Student: The target is a universal stress protein from Pseudomonadota, with this sequence: MYQHILVPLDGSATAERGLREAVRLAAEQKSKLHLLHVIEDFPTLMEMSSAVSFDSVMREVRGYGEDVLSKAKAAAAAAGVTAQTSLREVTRGRIASVVIDEARSSGCDLIVMGTHGRRGFSRLALGSDADLVVRQSPVPVLLVRDDPEQS

The starting minibinder is: MEKKYSLAEAMRLIEEGKYVNLEVENDGKFKIAKPDEDIDDDLPYYVYEFIDKDGNIVLLFIPPKQ

In silico complex, binder last:
Amino acid sequence: MYQHILVPLDGSATAERGLREAVRLAAEQKSKLHLLHVIEDFPTLMEMSSAVSFDSVMREVRGYGEDVLSKAKAAAAAAGVTAQTSLREVTRGRIASVVIDEARSSGCDLIVMGTHGRRGFSRLALGSDADLVVRQSPVPVLLVRDDPEQS
Amino acid sequence: MEKKYSLAEAMRLIEEGKYVNLEVENDGKFKIAKPDEDIDDDLPYYVYEFIDKDGNIVLLFIPPKQ
């Protein structure tokens, strides 16, 4: 049914929950994953580098992103799921634009991402990036929330 | 006997227009809720809520085809 699933990852437990759900889904449907890490503070990192070598800062930031993607790809492979990886930067606008553009350019037909559960909020209260993805996505979006704050 | 559905099976039924009002016991299986009526004119989408086997709330947003 879904053939190519985009999974944004940032190394958080929240994103890992999204990854676990995407891997289960892909294993059942024999889908492929597209794992995406977005460096969302790229313009800020460029400004902060005035006292420190920009190349050194970017090496660490990219190294972190590559490590996140490598571990996620290994987790998918352990479940028999093929995954591609991409590392992108937000140069303008919001992370949601990068996510949606990547889904289009790579031919994804589903986006799976983790989001935070929040105490006292409605079930549809989303983080700002997740809200933008849902509002702008041309394909279905699957959000995975933990529910540690039962009313 | 009630059939338990995987997330993939539930999503397939929804996409095929076979809305299924399935309730399973709360032992970590998926529960398909009725579509959320909170559809904004500026953001026309359907929301389906599931609870996966780990207890996570899983929300499926399907944009209408127009």
């Amino acid at each position: 049914m879904y053939q190519h699933i985009l999974v944004p990852l940032d190394g958080s437990a929240t994103a890992e929950r999204g990854l676990r759900e995407a891997v289960r889904l892909a294993a059942e449907q024999k889908s492929k994953l597209h794992l995406l890490h977005v460096i969302e503070d790229f313009p800020t990192l460029m400004e902060m580098s005035s006292a420190v070598s920009f190349d050194s800062v970017m090496r660490e930031v990219r190294g972190y992103g590559e490590d996140v993607l490598s571990k996620a790809k290994a987790a998918a492979a352990a479940a028999g799921v093929t995954a591609q990886t991409s590392l992108r930067e937000v140069t303008r606008g919001r992370i949601a634009s990068v996510v949606i553009d990547e889904a289009r350019s790579s031919g994804c037909d589903l986006i799976v991402m983790g989001t935070h559960g929040r105490r006292g909020f409605s079930r549809l209260a989303l983080g700002s990036d997740a809200d933008l993805v849902v509002r702008q996505s041309p394909v279905p979006v699957l959000l995975v929330r933990d529910d540690p704050e039962q009313s | 006997m009630e059939k338990k559905y995987s997330l993939a099976e539930a999503m397939r039924l929804i996409e095929e227009g076979k809305y299924v009002n399935l309730e399973v016991e709360n032992d970590g299986k998926f529960k398909i809720a009725k579509p959320d009526e909170d559809i904004d004119d500026d953001l026309p989408y359907y929301v389906y809520e599931f609870i996966d086997k780990d207890g996570n709330i899983v929300l499926l947003f399907i944009p209408p085809k127009q």

Tutor: Every structure here, and every gain, loss or tie in binding, is a computed estimate rather than a measurement.

Student: What do the binder mutations F30H, L43D and L59A do in the first round?

Tutor: Predicted binding is weaker. Originally, Leu43 rests against target Arg135, Leu59 makes a backbone hydrogen bond to target Leu143, and Phe30 has no lasting contact. The variant cannot be placed reliably, so the cause is unclear. The starting design remains the parent.

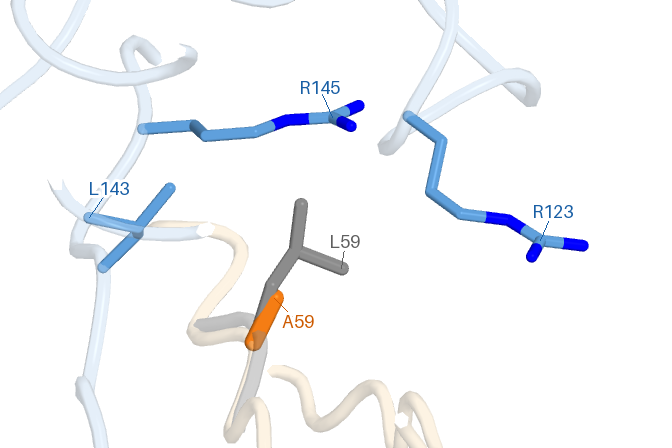
L59A near target Arg123, Leu143 and Arg145, with the old side chain gray, the new one orange and target residues blue. Throughout, dashed lines are the polar contacts of just the one model drawn; the text counts only contacts that most of the models share.

Student: What about R12I, E15R and E49W?

Tutor: They are predicted to be very harmful. In the parent, Glu15 touches target Met1, Arg12 only grazes it, and Glu49 forms a salt bridge with target Arg123. Tryptophan cannot supply that charge pairing, which may matter, but no trustworthy complex emerges.

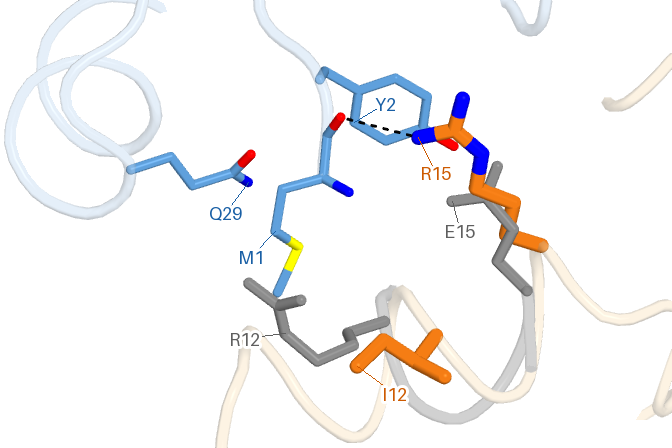
E15R and R12I near target Met1, Tyr2 and Gln29.

Student: And K31Y, I57V and P63V?

Tutor: Predicted binding is much stronger, and this becomes the parent. Neither Tyr31 nor Val63 touches the target steadily, and Val57 keeps a backbone-mediated link to target Arg145. But the binder shifts, and its fourth strand slides by one residue: Leu60 and Ile62 now pair with the backbone of target Leu143 and Val141, replacing Leu59 and Phe61. Pro64 inherits Pro63's place against target Val139 and Pro140. Binder Asn26 gains a hydrogen bond to target Glu21, and Asp27 a salt bridge to target Arg24. Removing a proline may permit this alignment, though no mutation is isolated.

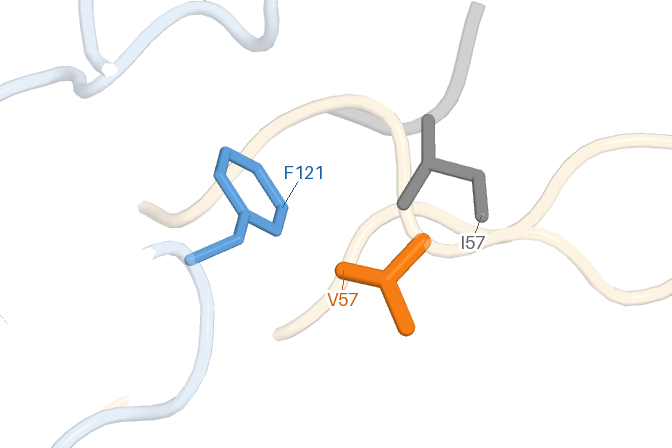
I57V with target Phe121, the old binder laid onto the new pose.

Student: How do L7H, N26S and P44R fare?

Tutor: They weaken predicted binding sharply. His7 hydrogen-bonds to target Glu21 but gives up leucine's contact with target Leu25, while Ser26 loses asparagine's bond to that glutamate. Arg44 reaches the backbone of target Arg135. The new polar bonds seem a poor exchange for what is lost.

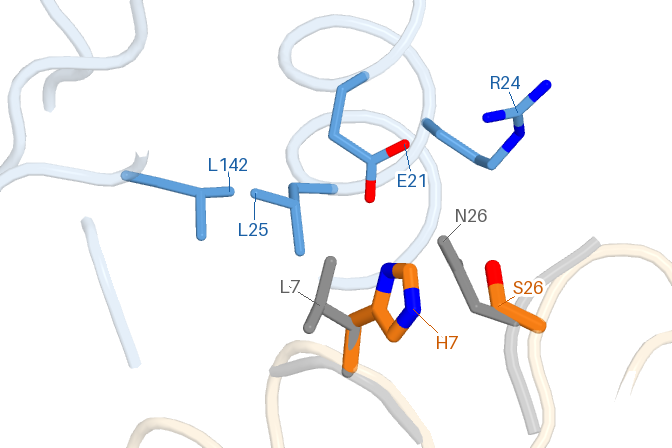
L7H and N26S near target Glu21, Arg24, Leu25 and Leu142.

Student: Next are D36Q, P44V and F61Y.

Tutor: This set is predicted to be harmful. Gln36 drops the salt bridge to target Arg123, and Val44, like proline, hardly reaches the target. Tyr61 hydrogen-bonds to target Tyr2 but loses phenylalanine's contacts with target Val141 and Leu142. Binder Met11 leaves Leu142 too, so the hydroxyl may disturb a hydrophobic cluster.

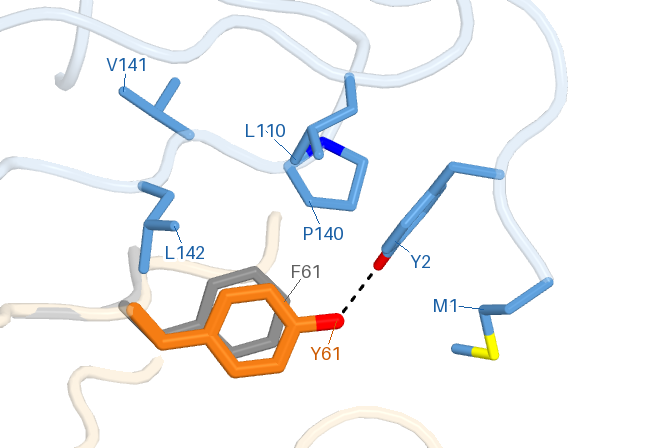
F61Y among target Tyr2, Leu110, Pro140, Val141 and Leu142.

Student: What happens with V57M, F61I and P64R?

Tutor: Predicted binding is far weaker, with no dependable arrangement to inspect. Phe61 and Pro64 normally cover target residues Val139 to Leu142. A branched isoleucine and a charged arginine may fit that nonpolar stretch poorly, though Met57 could also contribute.

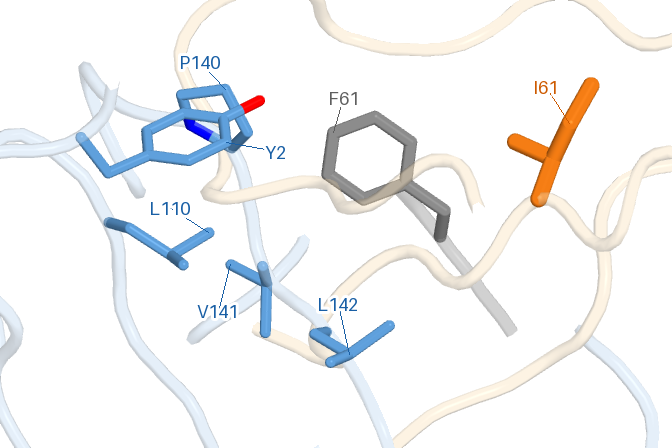
F61I near target Pro140, Val141 and Leu142, the variant laid onto the parent's pose.

Student: And N26F, L60F and P64T?

Tutor: They are predicted to be harmless, without improving on the parent. Phe60 keeps the backbone bond and spreads onto target Gly120, Phe121 and Leu124. Phe26 trades its bond to target Glu21 for contact with Arg24, Leu25 and Glu28, and Thr64 bonds to the backbone of target Ser137. Meanwhile the binder's first helix loses contacts, perhaps cancelling the gains.

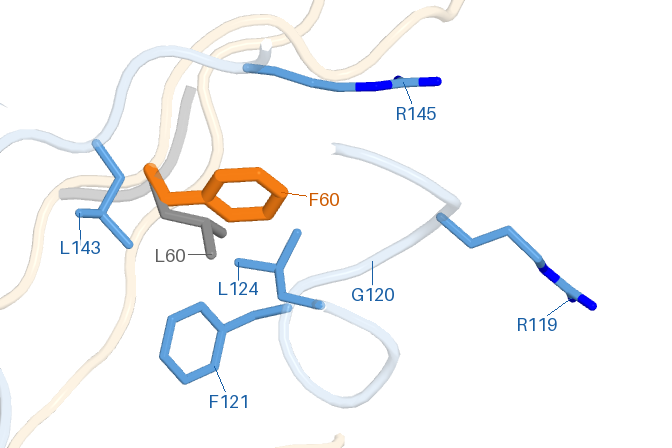
L60F among target Gly120, Phe121, Leu124, Leu143 and Arg145.

Student: What about N26D, F61L and I62V?

Tutor: Predicted binding is essentially unchanged. Asp26 sits near the like charges of target Glu21 and Glu28, and Leu61 retains only target Leu142. Val62 touches less than isoleucine but keeps target Val134 and the backbone bond to Val141. Preserving the strand pairing and its hydrophobic character may be enough.

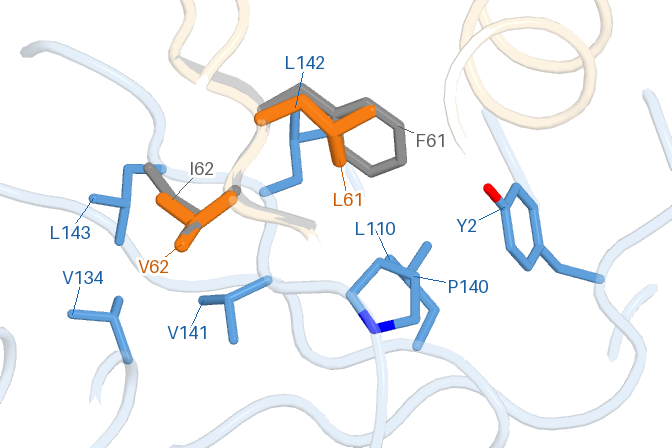
I62V and F61L near target Val134, Val141, Leu142 and Leu143.

Student: Then E15R, F61K and P64E?

Tutor: The combination is predicted to be severely harmful, and its placement is uncertain. Glu15 had hydrogen-bonded to target Tyr2, while Phe61 and Pro64 had covered nonpolar surface. Burying charges there would plausibly be costly.

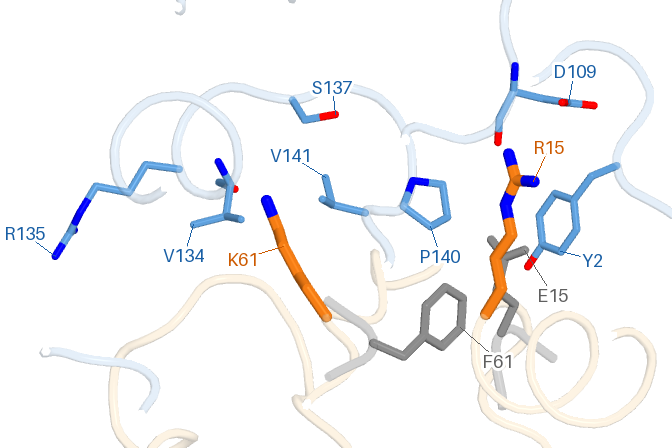
F61K and E15R near target Tyr2, Pro140 and Val141, the variant laid onto the parent's pose.

Student: How about D27E, D38Y and L60F?

Tutor: Predicted binding is weaker. Glu27 preserves the salt bridge to target Arg24, Tyr38 loses only a faint contact with target Arg123, and Phe60 again reaches target Phe121. These contacts do not explain the decline.

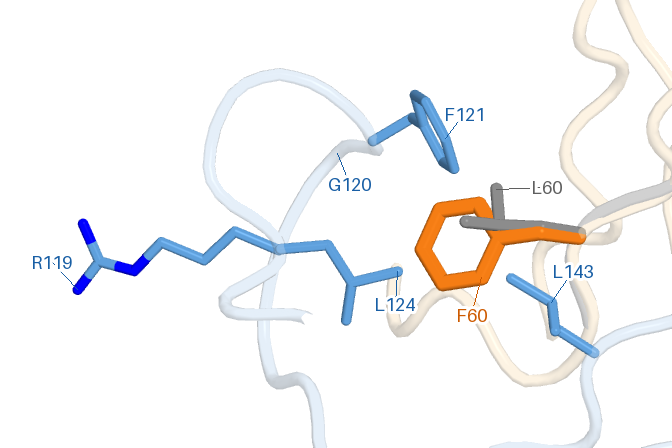
L60F among target Gly120, Phe121, Leu124 and Leu143.

Student: What do M11S, V57F and L60V give?

Tutor: Much weaker predicted binding. Met11 spans target Tyr2, Leu25, Leu110 and Leu142, whereas the short, polar serine reaches only Tyr2. Phe57 loses the bond to target Arg145, while Val60 stays paired with target Leu143. Uncovering the leucine patch is a likely contributor.

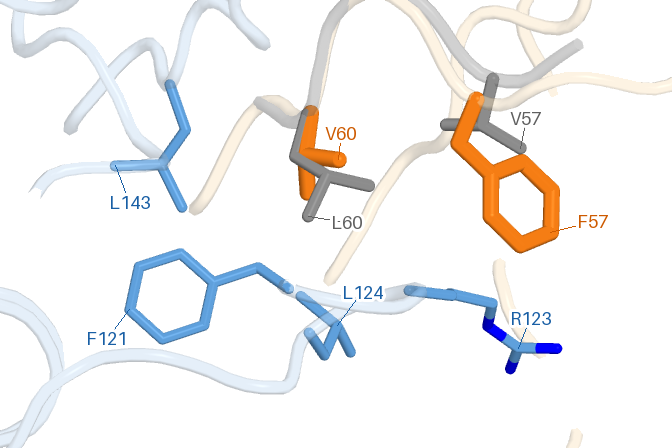
L60V and V57F near target Phe121, Arg123, Leu124 and Leu143.

Student: And D36N, L43E and I62V?

Tutor: These are predicted to be helpful, and the variant becomes the parent. Glu43 exchanges leucine's contact with target Leu124 for a salt bridge to target Arg135. Asn36 gives up its bridge to target Arg123, and Val62 keeps the strand pairing. The new bridge is a plausible source of the gain, though it is not tested alone.

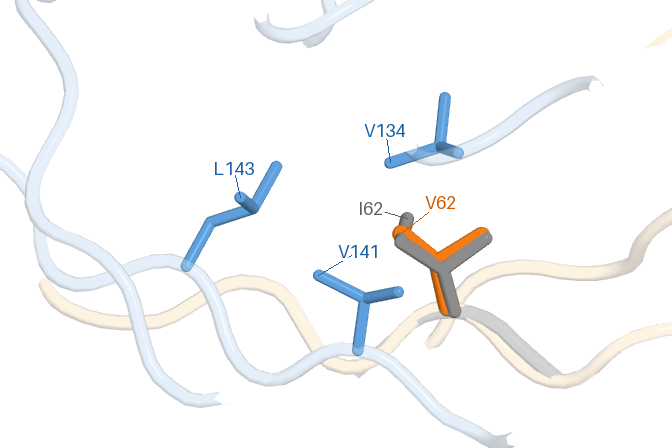
I62V beside target Val134, Val141 and Leu143.

Student: What follows from A8G, D27H and F61L?

Tutor: Predicted binding holds level. Gly8 loosens the contact with target Gln29, His27 stays against target Arg24 without the salt bridge, and Leu61 again keeps target Leu142. In this combination, the lost contacts appear dispensable.

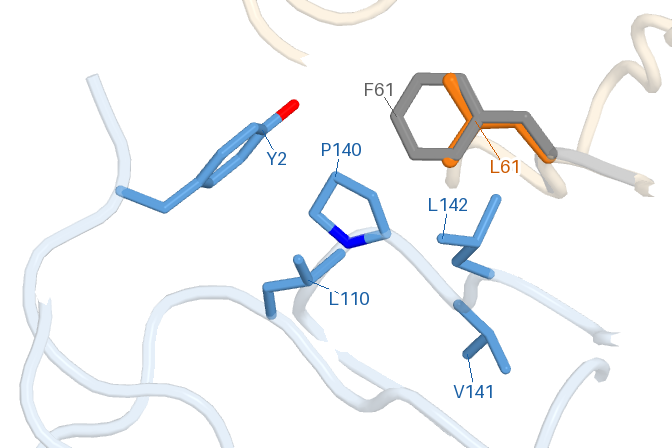
F61L near target Pro140, Val141 and Leu142.

Student: What about V57A, F61S and P64V?

Tutor: They are predicted to be strongly harmful. Ala57 makes a backbone-mediated bond to target Arg145, but Ser61 only skims target Val141 and Leu142, and Val64 leaves target Val139 and Pro140. Serine probably leaves bare the surface that leucine could still partly cover.

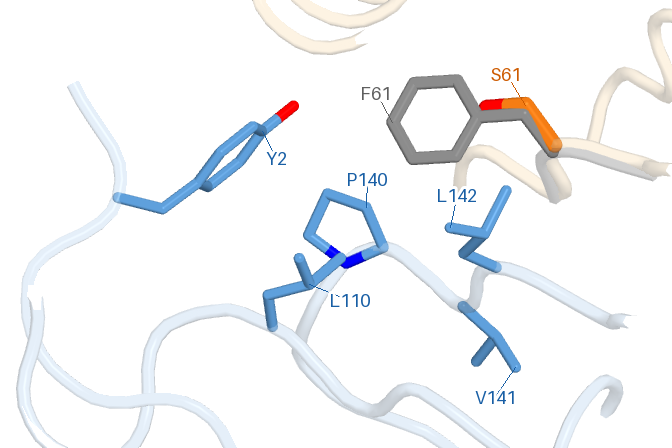
F61S near target Pro140, Val141 and Leu142.

Student: And D27G, L59M and V63P?

Tutor: Predicted binding becomes far weaker. The binder shifts back toward its original alignment, with Met59 pairing with target Leu143 and Pro63 against target Val139 and Pro140. Gly27 loses target Arg24, and binder Glu15, Asn26 and Glu43 lose contacts too. This supports the idea that proline at 63 favors the poorer alignment, although it changes here in company.

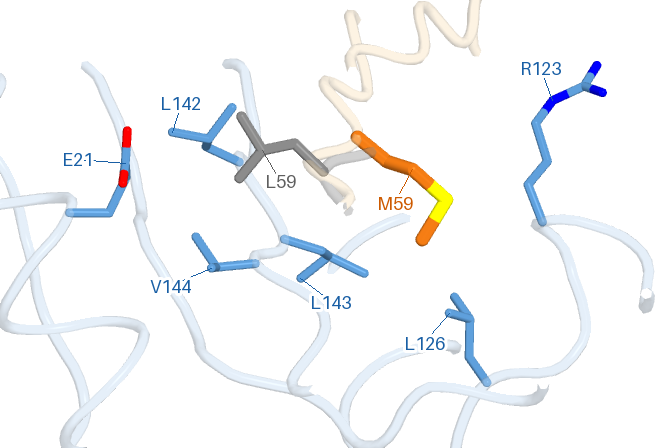
L59M near target Glu21, Leu142, Leu143 and Val144.

Student: How do E43K, E49D and F61L turn out?

Tutor: They are predicted to be harmful. Lys43 cannot bridge to the positive target Arg135, and the shorter Asp49 no longer reaches target Arg123. Leu61 behaves as it did in the neutral rounds, so the lost salt bridges are the likelier cause.

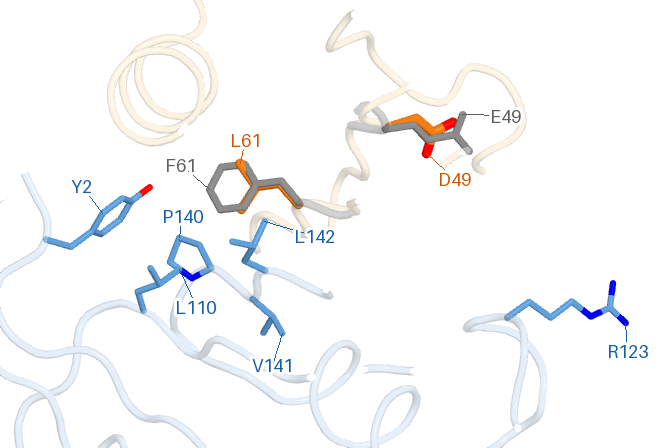
F61L and E49D near target Arg123, Pro140 and Leu142.

Student: What about N26D, L59Y and L60E?

Tutor: The predicted effect is neutral. Tyr59 keeps target Val144, adds Leu142 and hydrogen-bonds to Glu21 and Arg24. Asp26 bridges to target Arg24 as binder Asp27 lets go, but lies near negative charges. Glu60 leaves target Leu124, stays paired with Leu143 and bonds to Phe121's backbone. Gains and losses seem to balance.

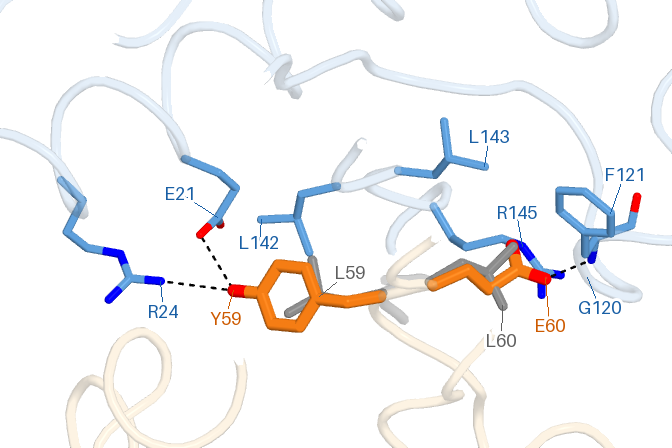
L60E and L59Y near target Glu21, Arg24, Phe121 and Leu143.

Student: And N26G, I39D and L60E?

Tutor: Predicted binding is weaker. Gly26 loses the bond to target Glu21, and both Asp39 and Glu60 abandon target Leu124, although Glu60 gains a salt bridge to target Arg145. Since Glu60 was tolerated before, removing both hydrophobic partners of Leu124 may be the problem.

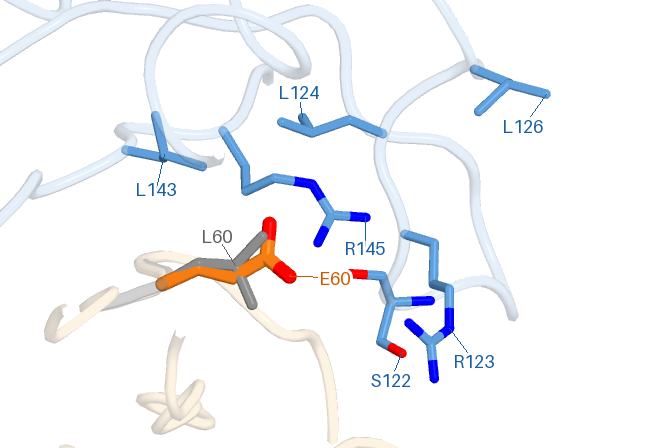
L60E near target Leu124, Leu143 and Arg145.

Student: What do E15L, V62A and P64L do?

Tutor: They too are predicted to be harmful. Leu15 cannot hydrogen-bond to target Tyr2, and Leu64 moves from target Val139 and Pro140 to Pro138. Ala62 keeps valine's contacts, but binder Leu7 and Met11 lose target Leu25 and Leu142, respectively, suggesting that the helix sits less snugly.

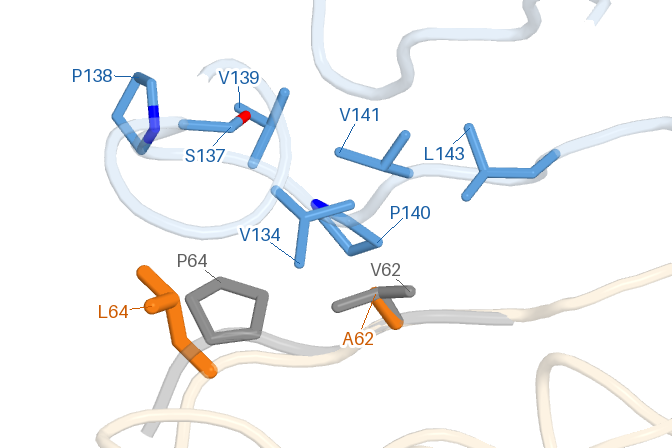
V62A and P64L near target Val134, Pro138, Val139 and Pro140.

Student: Which design is best overall?

Tutor: The one carrying K31Y, I57V and P63V together with D36N, L43E and I62V. Its predicted binding is much stronger than the starting design's, and its interface is modelled with confidence: MEKKYSLAEAMRLIEEGKYVNLEVENDGKFYIAKPNEDIDDDEPYYVYEFIDKDGNVVLLFVVPKQ

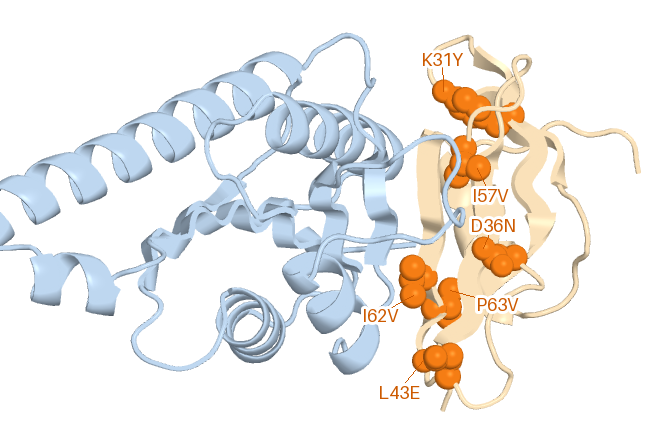
The final complex, with the target pale blue, the binder pale orange and side chains that differ from the start as orange spheres.

Student: What does this target want from a binder?

Tutor: The predictions favor a strand whose positions 58, 60 and 62 pair with the backbone of target Arg145, Leu143 and Val141, with valine rather than proline at 63. Position 60 accepts varied side chains in some combinations, and valine suffices at 62.

They also favor hydrophobic cover: phenylalanine or leucine at 61 against target Leu142, Met11 and Leu7 on the patch around target Leu25, Pro64 against target Val139 and Pro140, and Ile39 against target Leu124. Around the edge, they favor glutamates at 43 and 49 for target Arg135 and Arg123, and at 15 for target Tyr2. Positions 26 and 27 are more forgiving.

They disfavor small, polar or charged replacements at 7, 11 and 61, charges at 64, and losing the glutamates' salt bridges. Because the mutations come in groups, each of these preferences is an inference.